The surface this binder covers runs from a helix with exposed aliphatic side chains, across the edge of a beta sheet carrying acidic residues, to an aromatic-rich loop and the helix that follows it. It belongs to a nucleotidyltransferase domain-containing protein from Bacteroidota. Nothing here is measured in a lab: every structure and every outcome is a computed prediction.

Target sequence: MKEVDPYFQNGLEDLIQLCQELAIEELYFFGSAIDGRFKPGQSDLDVLVKTALSDISHIVPLSVGLRKIYGTPVDVFHSAWPLHPELAAYLLHNKVKVYPPKVKLAETTAPAVE

Starting minibinder, 69 residues: GASSSSASEAADEEIFARFRKEMEKLFEEAMEKIEKQGDMSEEAIETIRKEMKEIMIRQAKKQKEWAKQ

The binder lays two helices against this surface. The first rests along the target's W81, P82 and H84, while the second stretches from the target's V60 past D75 and F77 to Y90. Each mutant is built on the current lead, initially the starting design, and compared with it. Replacements always refer to the binder.

We begin with Q63T. This glutamine on the second helix nestles against the target's F77, L83 and L87 and hydrogen-bonds to the backbone of P82 and H84. With Q63T applied, predicted binding is reduced, and the mutant is dropped. The model no longer settles on a reliable placement for the binder. Threonine is short, branched and without an amide, so it probably cannot reproduce glutamine's hold on the loop.

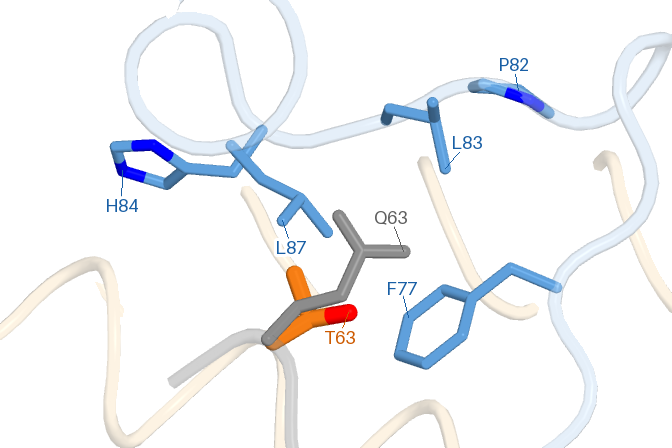
Q63T beside the target's F77, P82, L83, H84 and L87, with the old side chain in gray, the new one in orange and target residues in blue. Here and below, any dashes link polar atoms that lie close in one sampled model; the text goes by what most predictions agree on, which may be fewer bonds.

D12E/Q63N changes the same glutamine along with a first-helix aspartate that only grazes the target's H84. Were the binder to take on both, the expected result would be about the same binding, so the lead stands. E12 finds no lasting partner, while N63 lies against the target's H84 and hydrogen-bonds to its backbone. Keeping an amide may be what lets the shorter side chain get by.

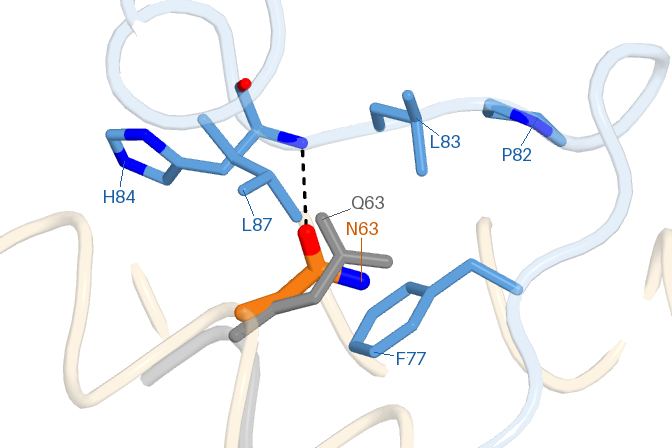
Q63N with the target's F77, P82, L83, H84 and L87.

E22Q removes the charge from a first-helix residue resting on the target's P82. With it in place, the binder is predicted to match the current lead, which stays. Q22 rests on the same proline, suggesting that the charge matters little. The binder's L26 and F27 also meet the target's W81, and its A30 meets the target's I56, to no evident benefit.

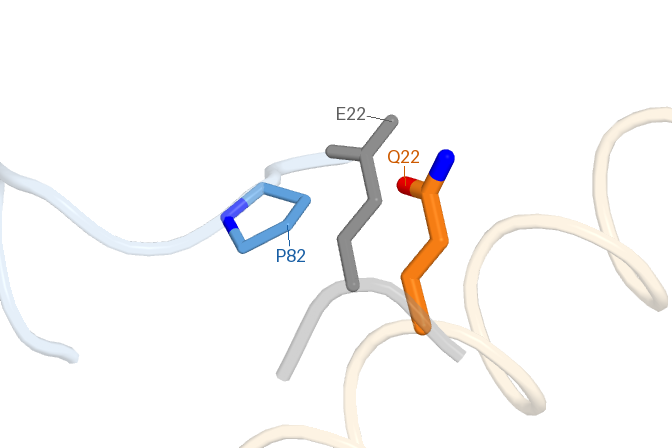
E22Q next to the target's P82.

Q59L/Q63D replaces two second-helix glutamines: Q59, which lies against the target's F77 and W81, and the loop-binding Q63. Taken as a pair, they are predicted to disfavor binding and are discarded. No dependable pose emerges. Leucine's side chain cannot hydrogen-bond, and aspartate would bring a charge into a largely nonpolar niche, so either could be responsible.

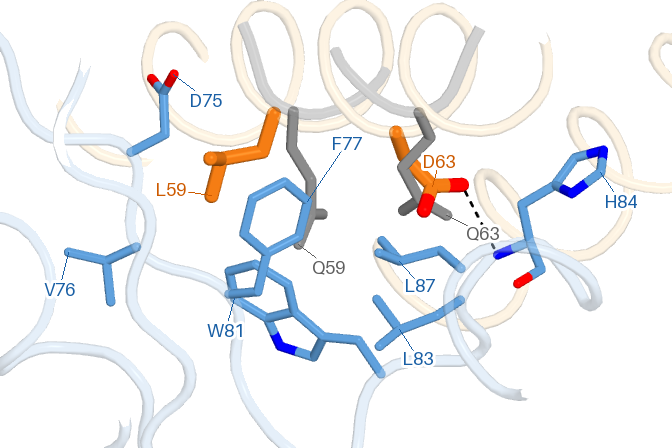
Q59L and Q63D among the target's D75, V76, F77, W81, L83, H84 and L87.

I34L alters a first-helix residue that just brushes the target's S57. In the model it seems binding-neutral, and it is not kept. Leucine brushes the same serine, and the distant binder W66 picks up the target's F30. So light a touch at position 34 probably does little to distinguish the two isomers.

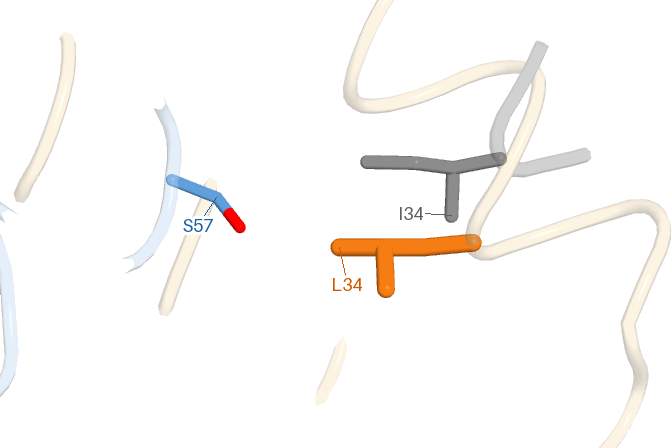
I34L near the target's S57.

A30I/Q63E combines a change at a first-helix alanine, barely within reach of the target's I56, with another at the loop-binding glutamine. With both applied, computed binding falls and the lead is unchanged. The binder's placement becomes uncertain. Glutamate has glutamine's shape but cannot donate a hydrogen bond to a backbone carbonyl, a plausible cause, although the bulkier I30 may contribute.

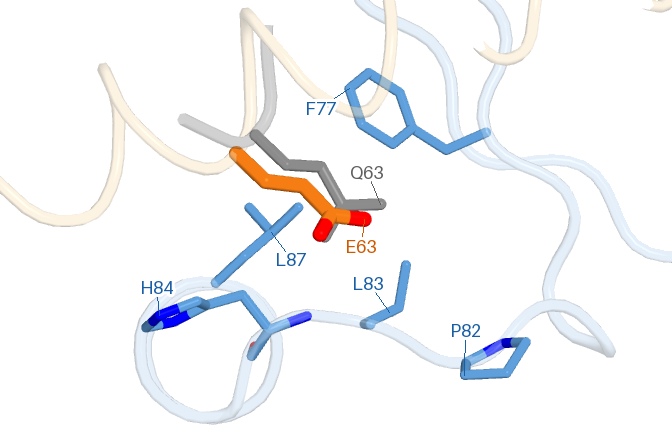
Q63E beside the target's F77, P82, L83, H84 and L87.

A30H puts a ring in place of that same alanine near the target's I56. Were the binder to take it on, we would expect no real change in binding, so alanine stays. Histidine settles against the target's I56 and S57. There appears to be room here, but little reward for filling it this way.

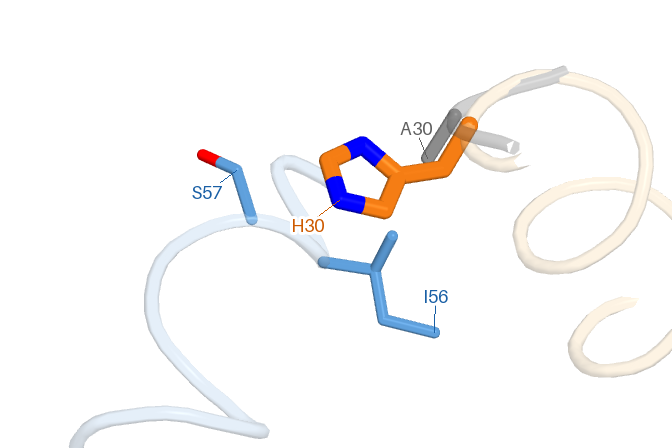
A30H by the target's I56 and S57, with the old binder overlaid on the new pose.

E22I makes the glutamate on the target's P82 hydrophobic. With it in place, the modelled binder performs about as well as the current lead and does not displace it. Isoleucine still covers the proline, and the binder's W66 reaches the target's F30. Since charged, polar and nonpolar residues fare alike, a few side-chain carbons may be all this contact needs.

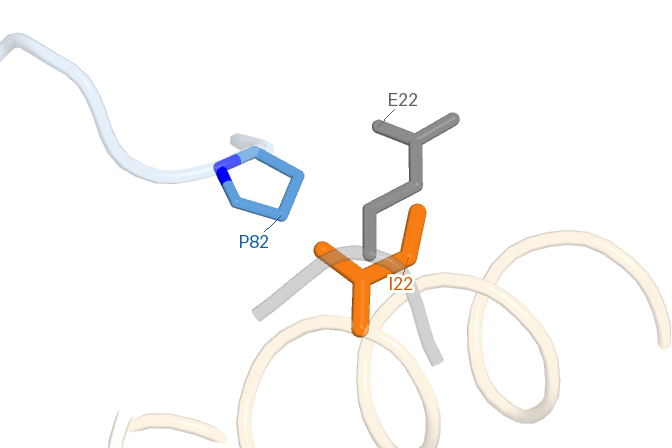
E22I next to the target's P82.

Q59N shortens the glutamine lying against the target's F77 and W81 by one carbon. Taken on its own, it is predicted to favor binding, and this mutant becomes the current lead. N59 keeps F77 as a neighbor and forms a hydrogen bond to the backbone of the target's V76. The shorter side chain probably holds its amide at a better distance from that strand. Elsewhere, the binder's A30 meets the target's I56, and its W66 meets the target's F30 and G31.

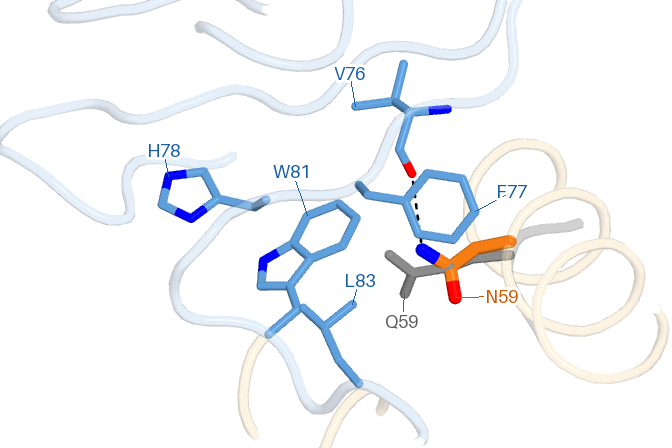
Q59N with the target's V76, F77, H78, W81 and L83.

L26F/E51G changes both helices. L26, on the first, skims the target's W81, and E51, on the second, leans on the target's V60. The pair seems to help predicted binding a great deal, and both replacements are carried forward. F26 reaches the target's L53, while G51 hardly meets V60. The binder's M52 gains the target's I59 and W81, and its M56 also gains W81, though the A30 contact and the one from W66 to the target's G31 fade. A larger ring on one helix and less bulk on the other may let the binder seat better, but this mutant cannot divide the credit.

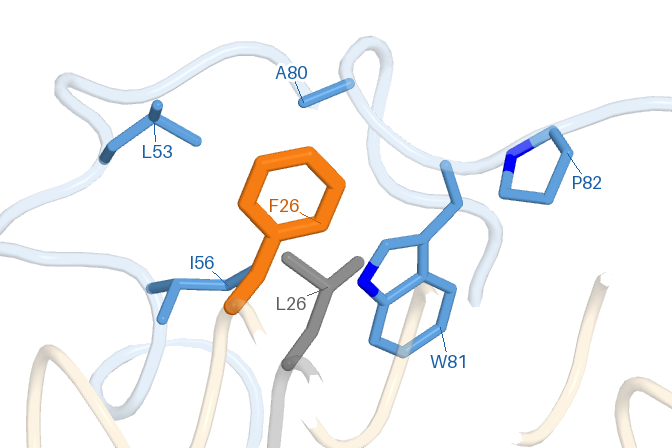
L26F among the target's L53, I56, A80, W81 and P82.

G51E restores glutamate where glycine scarcely touches the target's V60, leaving F26 in place. With it applied, predicted binding is sharply reduced, so glycine stays. E51 lies against the target's V60 and V64 and even forms a salt bridge with R67. However, the binder's F19 loses the target's L83 and H84, and its M56 loses W81, although F26 gains that tryptophan. The long side chain may shift the binder out of its better seating. Glycine evidently matters in this background, despite usually being a poor helix former.

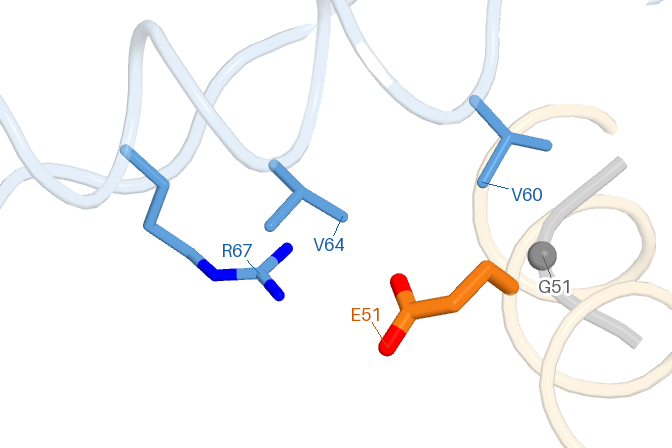
G51E with the target's V60, V64 and R67.

F26R exchanges the ring that touches the target's L53 for a long, charged side chain. Were the binder to take it on, the expected result would be a large loss of binding, and the lead keeps phenylalanine. Arginine only skims the target's A80 and W81. This nonpolar patch probably suits a broad ring better than a flexible chain whose tip needs water or a polar partner.

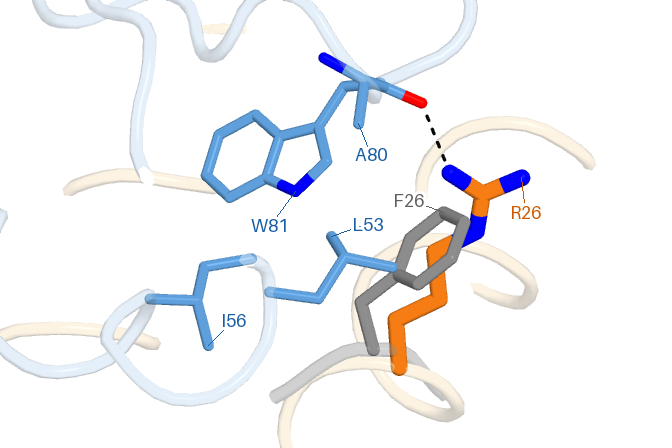
F26R near the target's L53, I56, A80 and W81.

M23I/R58Y replaces a first-helix methionine on the target's W81 and a second-helix arginine that forms salt bridges with the target's D44 and D75 and hydrogen-bonds to the V74 backbone. With both in place, the binder is predicted to fall far short of the current lead, which stays. The model finds no convincing pose. Tyrosine cannot supply the salt bridges, and branched isoleucine may fit the tryptophan less well, but the two effects cannot be separated.

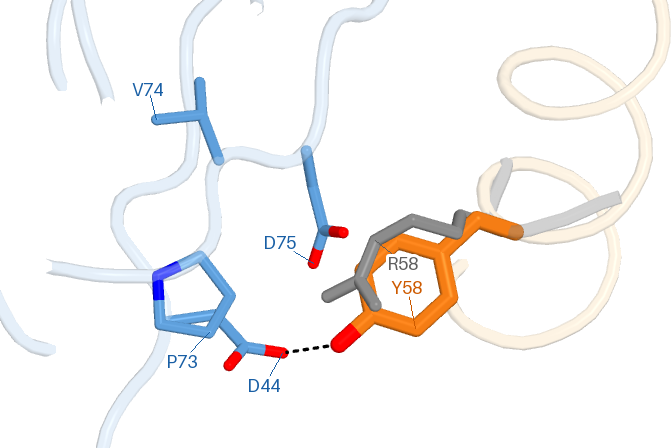
R58Y beside the target's D44, P73, V74 and D75.

T47A/Q63H trims a second-helix threonine at the fringe of the target's V60 and replaces the glutamine that hydrogen-bonds to the P82 and H84 backbone. Taken together, they strongly disfavor binding in the model and are set aside. A47 has no steady partner. H63 keeps the target's F77, L83 and L87 and the H84 hydrogen bond, but not the one to P82. The binder's F26 gains the target's I56 and W81, while its M52 loses W81. These contacts hardly explain so large a drop, since the earlier N63 mutant also lacks the P82 bond.

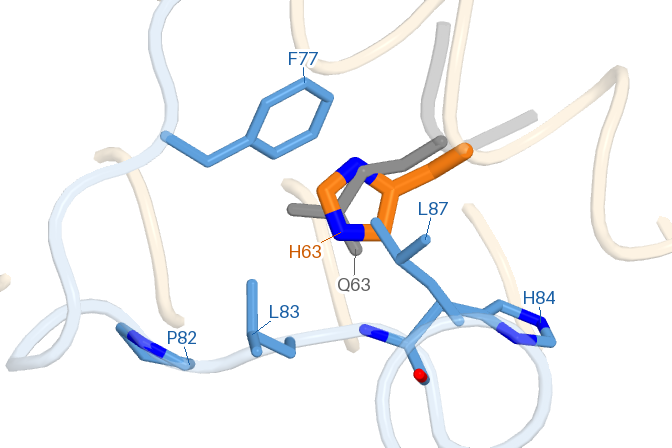
Q63H with the target's F77, P82, L83, H84 and L87.

F27K puts lysine in place of a first-helix phenylalanine resting on the target's S57. It seems to help computed binding, and the mutant becomes the current lead. K27 itself makes no lasting target contact. Instead, the binder's F26 trades the target's L53 for W81, its I34 settles on S57 and its D12 hydrogen-bonds to H84, while its M52 loses W81. The benefit looks indirect, perhaps because removing a bulky ring lets the first helix adjust.

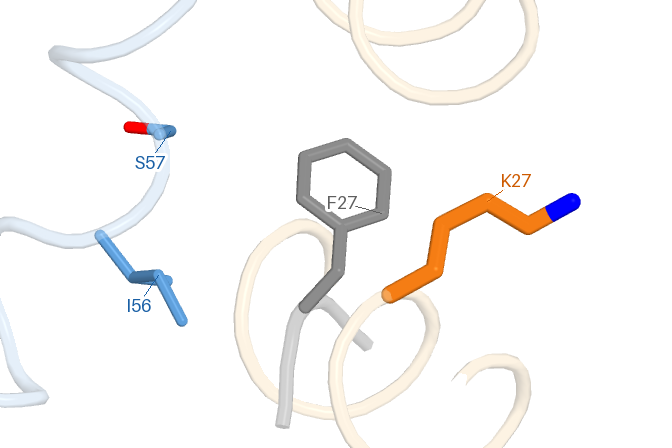
F27K near the target's I56 and S57.

F19Y/F26E changes two first-helix rings. F19 covers the target's P82, L83 and H84, and F26 now sits among the target's I56, A80 and W81. With both applied, binding is expected to be greatly reduced, and neither is kept. Y19 retains only P82 and E26 only W81. The binder's R58 presses against the target's D75, but the hydrogen bonds from D12 to H84 and from Q63 to the P82 backbone disappear. A charge on the nonpolar patch is a likely cost, and the tyrosine hydroxyl may add another.

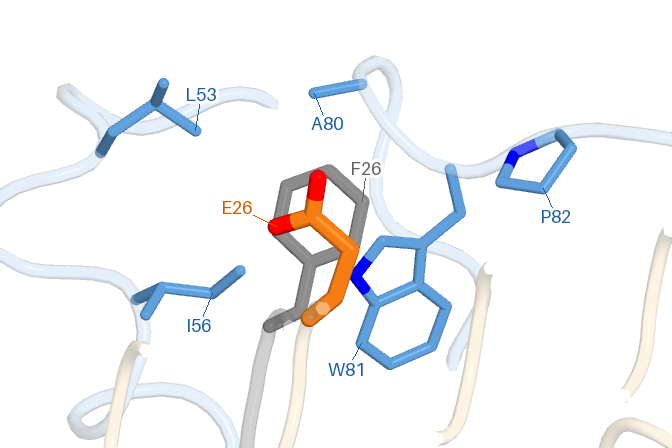
F26E among the target's L53, I56, A80, W81 and P82.

F26R returns, this time in the K27 background, where the ring contacts the target's I56, A80 and W81. Were the binder to take it on, predicted binding would drop steeply, so F26 remains. Arginine holds on to W81 alone. Both charges now fare poorly here, which points to a need for nonpolar coverage, though glutamate appears only in a double mutant.

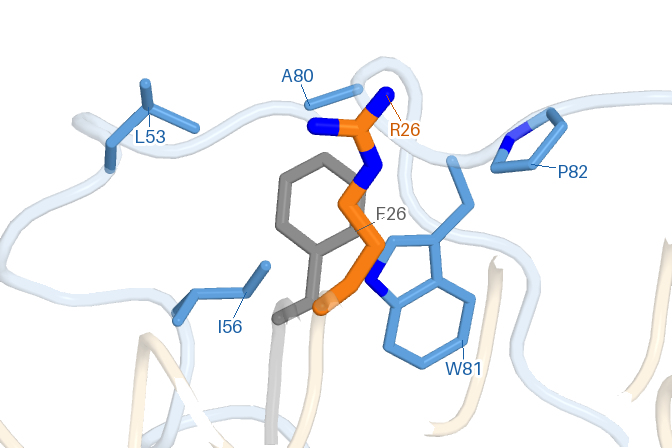
F26R among the target's L53, I56, A80, W81 and P82.

I34V/R58Q shortens the isoleucine on the target's S57 and neutralizes the arginine paired with the target's D44 and D75. With these in place, the binder is predicted to underperform the current lead by a wide margin, and the lead stands. V34 only grazes S57, and Q58 only grazes D75. Losing the salt bridges is the likelier cause, although valine's share is untested.

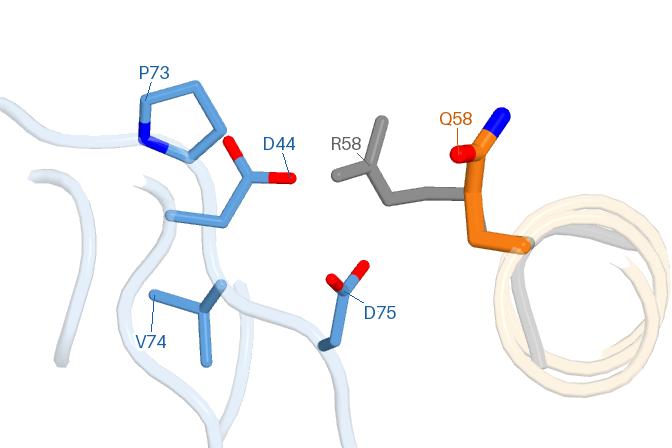
R58Q beside the target's D44, P73, V74 and D75.

I48S/M56I replaces two second-helix residues, an isoleucine on the target's V60 and a methionine on the target's W81. Taken as a pair, they appear to disfavor binding in the model and are not adopted. S48 barely reaches the target's S57 and V60, while the new isoleucine still touches W81. The binder's F26 regains the target's L53, and its I34 loses S57. Thinner hydrophobic cover over V60 could explain the result, but so could a poorer fit at position 56.

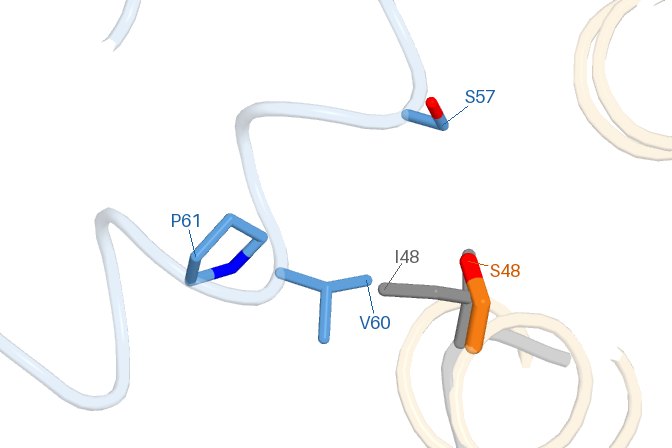
I48S near the target's S57, V60 and P61.

The best design overall carries L26F/F27K/E51G/Q59N. It has a confidently modelled interface and is predicted to bind far better than the starting design.

Final sequence: GASSSSASEAADEEIFARFRKEMEKFKEEAMEKIEKQGDMSEEAIETIRKGMKEIMIRNAKKQKEWAKQ

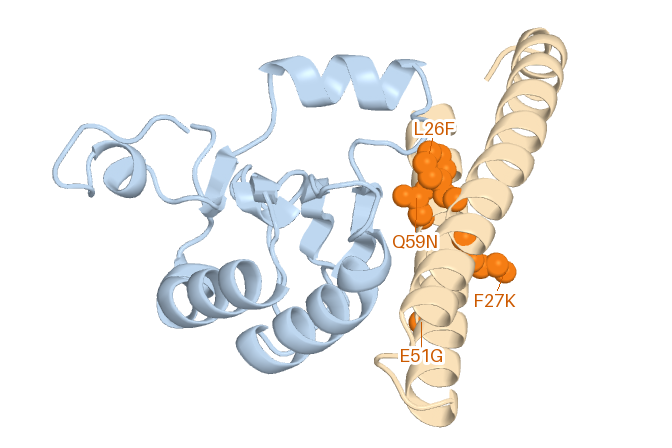
The final complex, with the target in pale blue, the binder in pale orange and side chains that differ from the start as orange spheres.

For this target, the predictions favor broad hydrophobic cover with well-placed polar groups. On the binder's first helix, F19, M23 and F26 cover the target's loop from A80 to H84, with the clearest evidence for a nonpolar ring at 26. On the second, I48, M52, I55 and M56 cover the target's I59, V60 and W81, and W66 lies against its F30, L87 and Y90, although several of these positions are never varied.

Among polar residues, the predictions favor asparagine at binder position 59 for the target's V76 backbone, and an amide at 63 for the loop backbone around H84. The binder's R58 and K62 face the target's acidic D44, D46 and D75. Positive charge looks worth keeping there, though R58 is only changed in double mutants and K62 not at all.

The predictions also prefer glycine to glutamate at binder position 51 and lysine to phenylalanine at 27, while 22, 30 and 34 tolerate some change in the starting design. They argue against charge at 26, giving up the amide at 63, and judging a replacement only by its own contacts: glutamate at 51 gains a salt bridge while predicted binding falls, and lysine at 27 loses its contact while predicted binding improves.